# Variants of a minibinder against a Verrucomicrobiae ferritin-like domain-containing protein

Target sequence: MITNLEQLYFDQLRDLYSAESQLIAALPDLANHVTDPELKRSFQKHMGETRVHRARLQDLFCRHGLNPGGEQCEAVRGLIREARKHVGRARAGHVRDAVLIAVANRIEHYEIAGYGTARAFAECLGYVDDADVLGTSLEEESDADASITRIATGGLFVSGINEAAAIC

Starting binder sequence: GLSKDELLSLMMDYLVLYDRWYFYGPGSAISHTSEGKRRARRIRRLFRDFVENLDSSDDELYDAADAFVSAVASDMQ

Here is the predicted structure of the unmutated complex.
């Protein structure tokens, strides 16, 4: 039972820990389905960041004398399940890459919301070191989302994957 | 020799090691200074450079991996 902000805060951190754990398990397979080299490198870079983000959460729990384990994040479980379903239905190449971009965008925004919320709770509780660590993870998730969006919509000098998928 | 997947996994292990040193180990003494942030940005850039070389020649890939690991080791001294 959650009866105060501190309990809610740690519940949010456990949700994020589960989300990161599930992504660590899923990202290698998703990356292997990517055709576009730039998008594949973006997924591979994110694999490293996801490991870092989970390690930060583990260390936060340790500093509070708590364990991160418990309930599985149903939201990310569902997003990963849909991702695998849609990847399996999509023709390899630009169309599948567009599917993977859409999936990545949804997962990134779930995490941006989660880290933003957790950081705000940490600040309210006076856990300033926690807030700083969570803010760093939030910034990295935001940067990853911006990078994937740029790849999808194109840069100043190149067409994006979404445009290429429409032609295919 | 390591496969590309094994090398990537190893480089990710170094990234985690650095991050823990930076926030929770001796690196925490500088983690909020401009110098500490500059070093962390360099490490992240070198990891990104390594990843961007996964399709490159083995020489280019291993040079990028070595640059990354060397920077991690240097910062953690």

The site is a helical surface of the ferritin-like protein, where Met47, Gly48 and Val52 lie among charged residues that include Lys45, Arg51, Arg56, Asp59 and Asp132. The 77-residue binder meets it mainly through helices 1 and 3.

All structures, and all gains, losses and neutral effects reported here, are computational estimates rather than measurements. Each variant is made from, and compared with, the best design up to that point, termed the baseline.

## 1. p.Ser31Arg

In the prediction, p.Ser31Arg appears to boost binding. Ser31, in a binder loop, has no stable contact with the target, whereas arginine forms a salt bridge with target Asp132. This charge pair probably outweighs a new close approach between two positive residues, binder Arg44 and target Arg56. The mutation is carried forward.

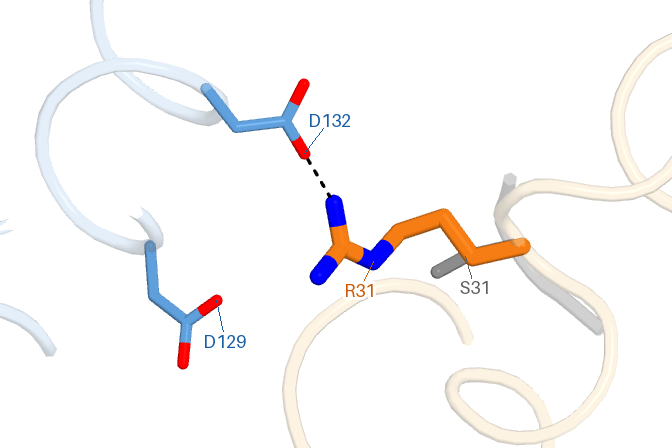
The p.Ser31Arg site, with the old side chain in gray, the new one in orange and target Asp129 and Asp132 in blue. The close-ups each come from a single predicted structure, whose polar contacts are dashed; only those that persist from model to model count as bonds in the text.

## 2. p.Arg44Glu

For p.Arg44Glu, computed binding is greatly weakened relative to the baseline. Arg44, on binder helix 3, lies near target Arg56 and forms a salt bridge with target Glu140. The variant cannot be placed reliably on the target, so its contacts are unknown, but repulsion between the two glutamates is a plausible cause. The baseline stands.

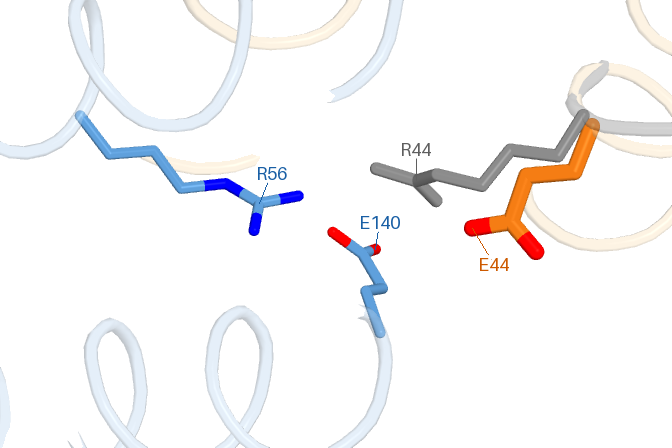
The p.Arg44Glu variant laid onto the earlier design's pose, with target Arg56 and Glu140.

## 3. p.Asp19Phe

Applied to this binder, p.Asp19Phe is predicted to yield a far looser complex. Asp19, on helix 1, rests against target Val52 and pairs with target Arg56. With phenylalanine, no dependable binding mode emerges. A neutral ring cannot replace the salt bridge and may also be too bulky here. Asp19 is retained.

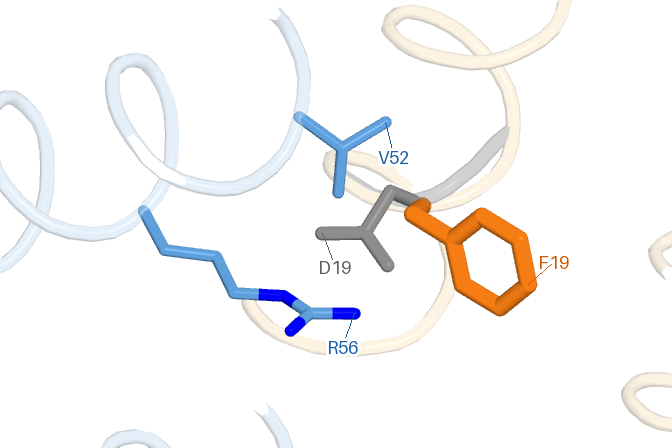
The p.Asp19Phe variant superposed on the earlier design's pose, with target Val52 and Arg56.

## 4. p.Phe23Leu

With p.Phe23Leu, modelled binding suffers. Phe23, on binder helix 1, lies against target Arg56, Val133 and Thr136. Leucine no longer reaches Thr136, and the salt bridge from binder Arg44 to target Glu140 also disappears. The smaller side chain seems to cover this patch less well than a flat ring, and it is not adopted.

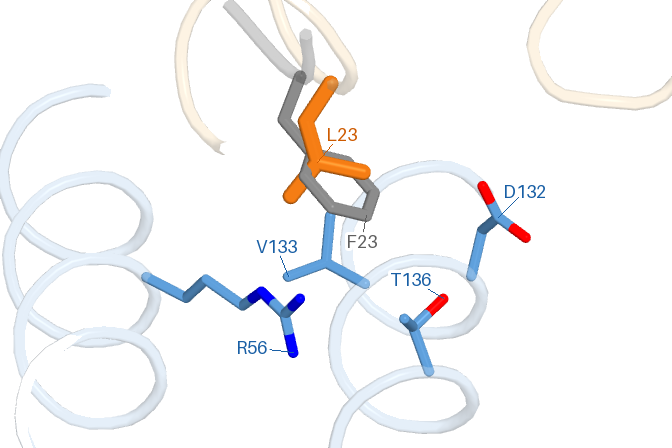
Close-up of p.Phe23Leu with target Arg56, Asp132, Val133 and Thr136.

## 5. p.Arg31Phe

Carrying p.Arg31Phe, the binder is expected to engage the target less readily. The loop residue trades its salt bridge with target Asp132 for packing against target Asp129, and binder Leu54 loses contact with target Gln44. Binder Tyr24 and His32 gain hydrogen bonds to the target's Arg56 backbone and Asp132, respectively, and binder Asp55 pairs with target Arg41. These additions apparently fail to compensate, and Arg31 stays.

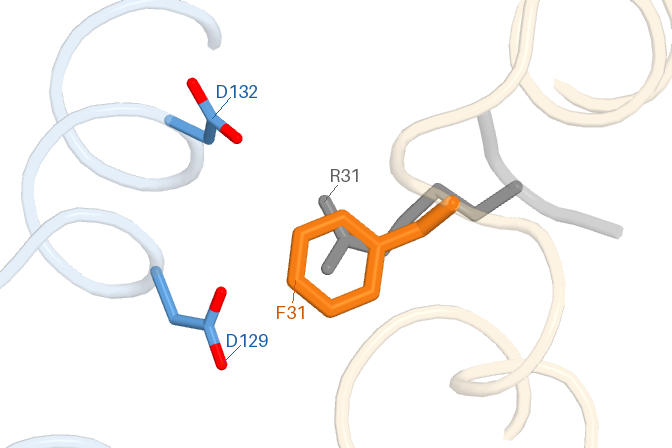
Close-up of p.Arg31Phe with target Asp129 and Asp132.

## 6. p.Leu54Phe

The p.Leu54Phe variant is predicted to show weaker binding than the baseline. At this binder loop position, both leucine and phenylalanine lie against target Gln44, so the contacts do not explain the decline. Leu54 is kept.

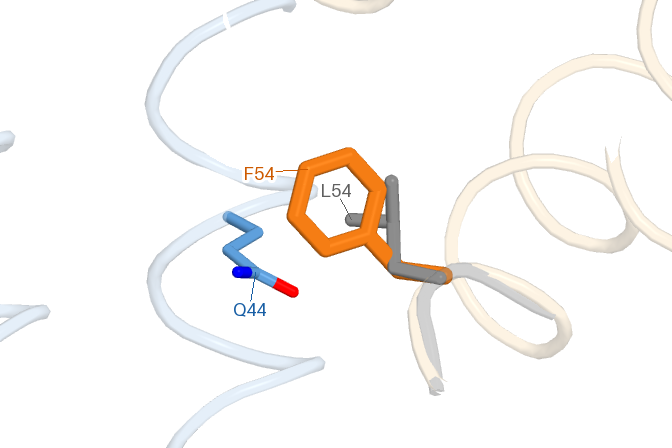
The p.Leu54Phe site beside target Gln44.

## 7. p.Leu8Ile

In the computation, p.Leu8Ile appears to compromise binding severely. Leu8, on binder helix 1, touches target Gln44, while the isoleucine variant has no reliable placement. Branching nearer the backbone could disturb the helix or its packing, although the contacts do not account for so large an effect. The baseline is unchanged.

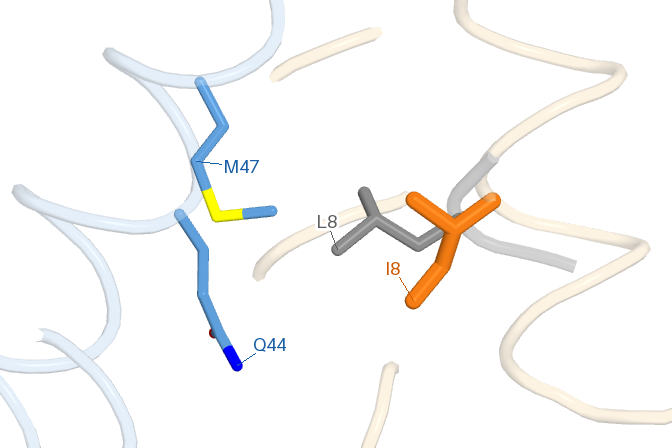
The p.Leu8Ile site with target Gln44 and Met47.

## 8. p.Tyr24Arg and p.Arg44Lys

For p.Tyr24Arg together with p.Arg44Lys, predicted binding is greatly improved relative to the baseline. On binder helix 1, Arg24 retains tyrosine's packing against target Asp59 and Arg63, but brings a positive charge close to the latter. On helix 3, Lys44 preserves the salt bridge to target Glu140 without arginine's close approach to target Arg56.

Relief of that repulsion may contribute, but neither mutation is tested alone, so the gain belongs to the pair. Both enter the baseline.

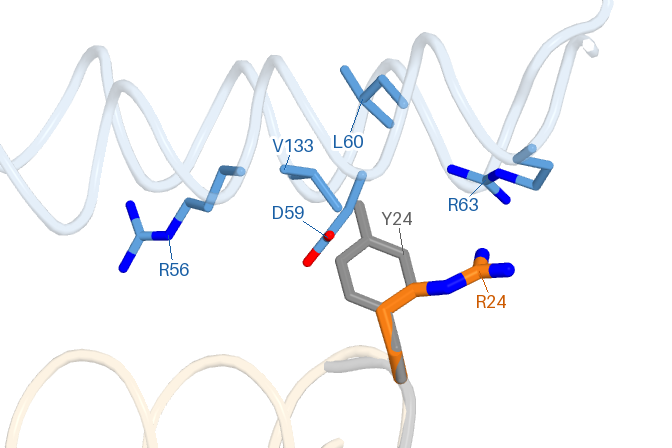
Close-up of p.Tyr24Arg with target Arg56, Asp59, Leu60, Arg63 and Val133.

## 9. p.Arg31Asn

Introducing p.Arg31Asn yields a looser binder in the model. The loop's salt bridge to target Asp132 is lost, and the shorter, neutral asparagine finds no lasting partner. Serine, phenylalanine and asparagine all fare worse than arginine here, suggesting that reach and positive charge matter. Arg31 remains.

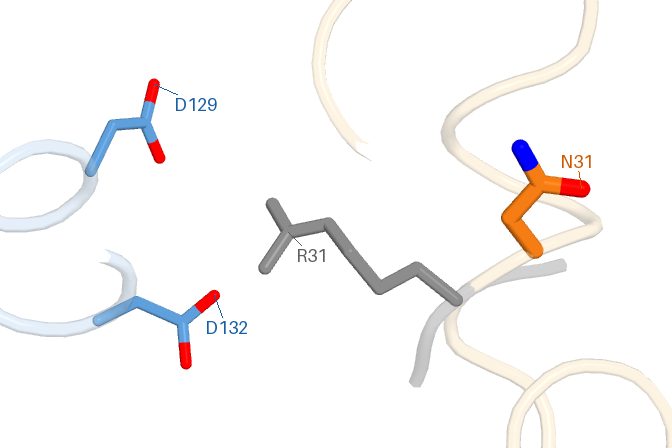
The p.Arg31Asn site with target Asp129 and Asp132.

## 10. p.Arg24Phe

With p.Arg24Phe, computed binding improves. Binder Phe24 still contacts target Asp59 and Arg63, and now also meets Arg56, Leu60 and Val133. The gain plausibly comes from covering the nonpolar leucine and valine while removing a like charge beside Arg63. Phe24 is carried forward.

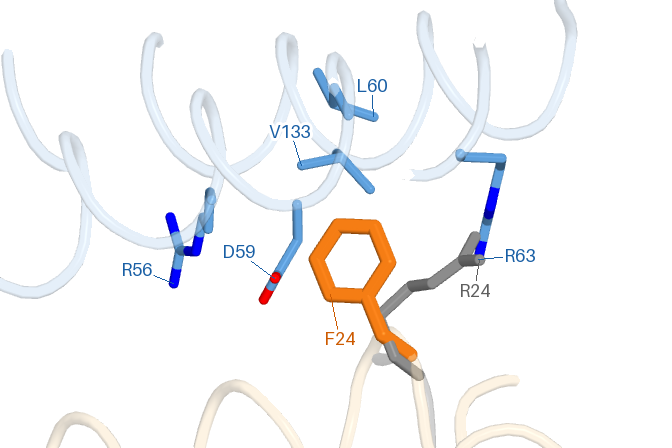
The p.Arg24Phe site among target Arg56, Asp59, Leu60, Arg63 and Val133.

## 11. p.Arg48Asn

Bearing p.Arg48Asn, the binder is predicted to bind the target more readily. Both side chains at this helix 3 position touch target Lys45. The differences arise elsewhere: binder Glu52 now packs and forms a salt bridge with Lys45, and binder Phe23 regains contact with target Arg56. Removing a positive charge near the lysine may favor its pairing with Glu52. Asn48 joins the baseline.

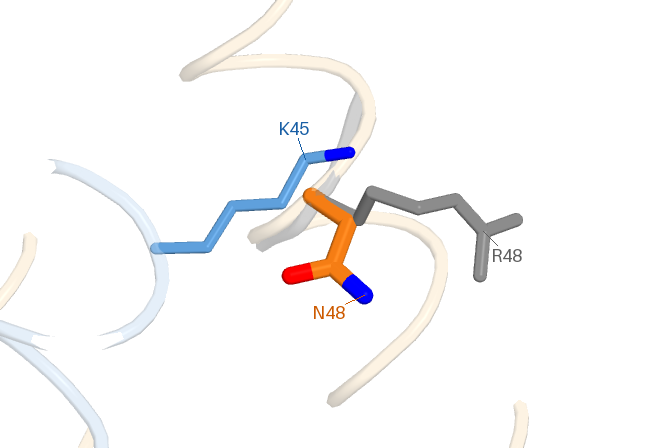
Close-up of p.Arg48Asn with target Lys45.

## 12. p.Phe24Tyr

The p.Phe24Tyr variant is expected to bind more weakly than the baseline. Restoring the binder's original tyrosine preserves contact with target Asp59 and Arg63 but forfeits Arg56, Leu60 and Val133. The side chains differ only by a hydroxyl, which is probably hard to accommodate against this partly nonpolar patch. Phe24 is retained.

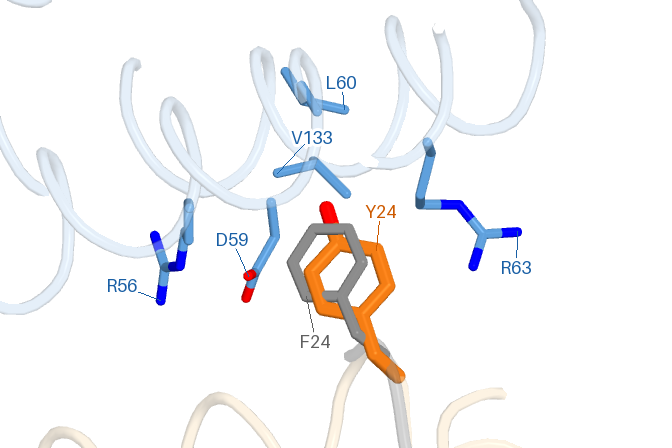
Close-up of p.Phe24Tyr with target Arg56, Asp59, Leu60, Arg63 and Val133.

## 13. p.Phe23Tyr and p.Glu52Asp

In the prediction, combining p.Phe23Tyr and p.Glu52Asp appears roughly neutral. Binder Tyr23 stays against target Thr136 and adds a hydrogen bond to it, but loses target Arg56 and Val133. On binder helix 3, the shorter Asp52 keeps the salt bridge to target Lys45 while giving up packing against that residue and target Arg41. The two effects may each be small or may cancel. Neither mutation is adopted.

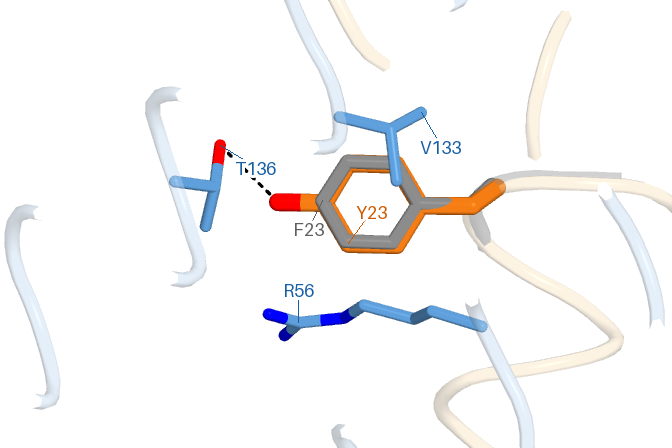
The p.Phe23Tyr site with target Arg56, Val133 and Thr136.

## 14. p.Phe23Lys

For p.Phe23Lys, modelled binding is weakened relative to the baseline. Binder Lys23 touches and hydrogen-bonds to target Thr136, but lacks phenylalanine's contacts with target Arg56 and Val133. Binder Arg31 gains a salt bridge to target Asp129, while binder Asp55 loses its bridge to target Arg41.

Tyrosine makes the same direct contacts as lysine in the roughly neutral double variant, so the penalty may reflect the missing ring or the added charge. Phe23 stays.

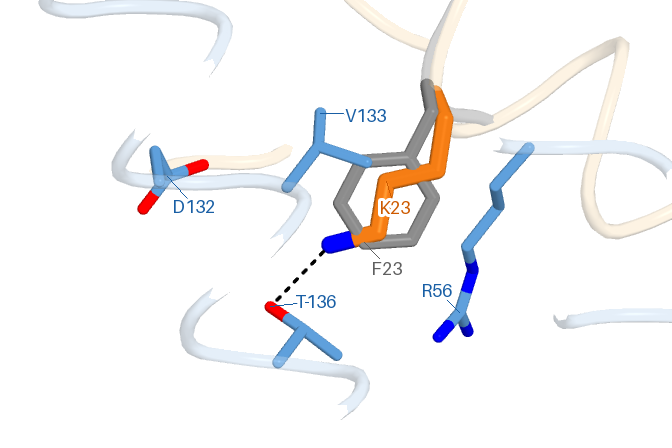
Close-up of p.Phe23Lys with target Arg56, Asp132, Val133 and Thr136.

## 15. p.Leu15Ala

Applied to the baseline, p.Leu15Ala is predicted to yield a much looser binder. Leu15, on binder helix 1, covers target Gly48 and Val52, whereas alanine only grazes Val52. Because glycine has no side chain, the binder probably must supply the bulk here. Binder Ser9 gains a hydrogen bond to target Arg51 and binder Leu54 meets target Gln44, but binder Asp55 loses its salt bridge to target Arg41. Leu15 is kept.

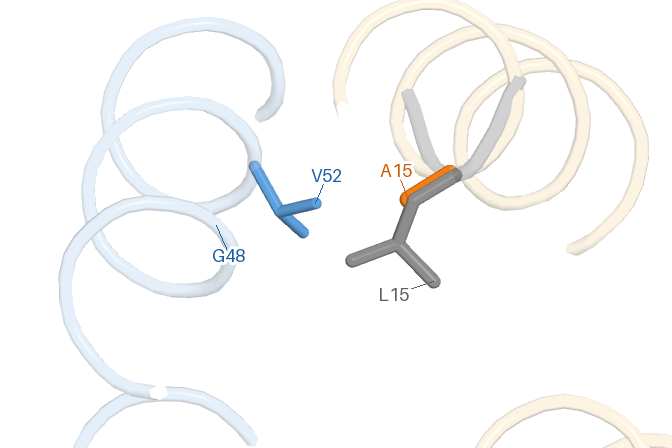
The p.Leu15Ala site with target Gly48 and Val52.

## Final design and target preferences

The best design is variant 11, which carries p.Tyr24Phe, p.Ser31Arg, p.Arg44Lys and p.Arg48Asn relative to the start. Its predicted binding is far better than that of the starting binder, and its interface is modelled with confidence.

Final binder sequence: GLSKDELLSLMMDYLVLYDRWYFFGPGSAIRHTSEGKRRARRIKRLFNDFVENLDSSDDELYDAADAFVSAVASDMQ

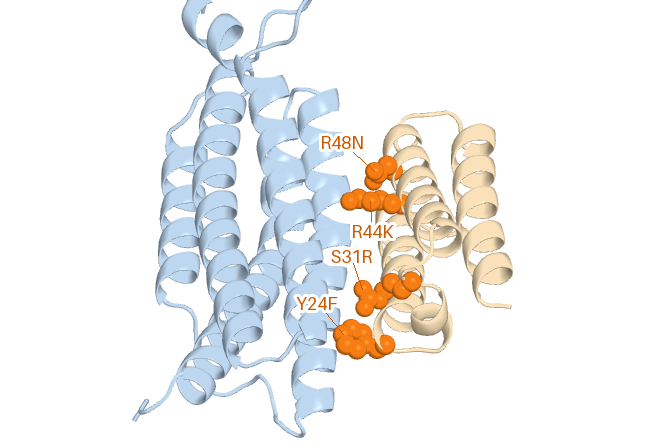
The whole final complex, with the target in pale blue, the binder in pale orange and side chains that differ from the start as orange spheres.

The predictions favor a largely nonpolar face on binder helix 1. Met12, Leu15 and Val16 cover the region around target Gly48 and Val52, with leucine strongly preferred to alanine at position 15. Position 23 appears to need an aromatic ring near target Thr136, and position 24 does best with phenylalanine, which reaches target Leu60 and Val133.

Around this face, the predictions favor complementary charges. Binder Asp19 pairs with target Arg56, binder Arg31 with target Asp132, and binder Lys44 with target Glu49 and Glu140. Neutral Asn48 is preferred to arginine near the bridge between binder Glu52 and target Lys45. Binder Arg20 and Asp55 also pair with target Asp59 and Arg41, respectively, although no variant mutates them.

The binder changes most strongly disfavored are a negative charge at position 44, phenylalanine in place of Asp19, truncation of Leu15 and isoleucine at position 8. Smaller predicted penalties attach to uncharged residues at 31, leucine or lysine at 23, tyrosine at 24 and phenylalanine at 54.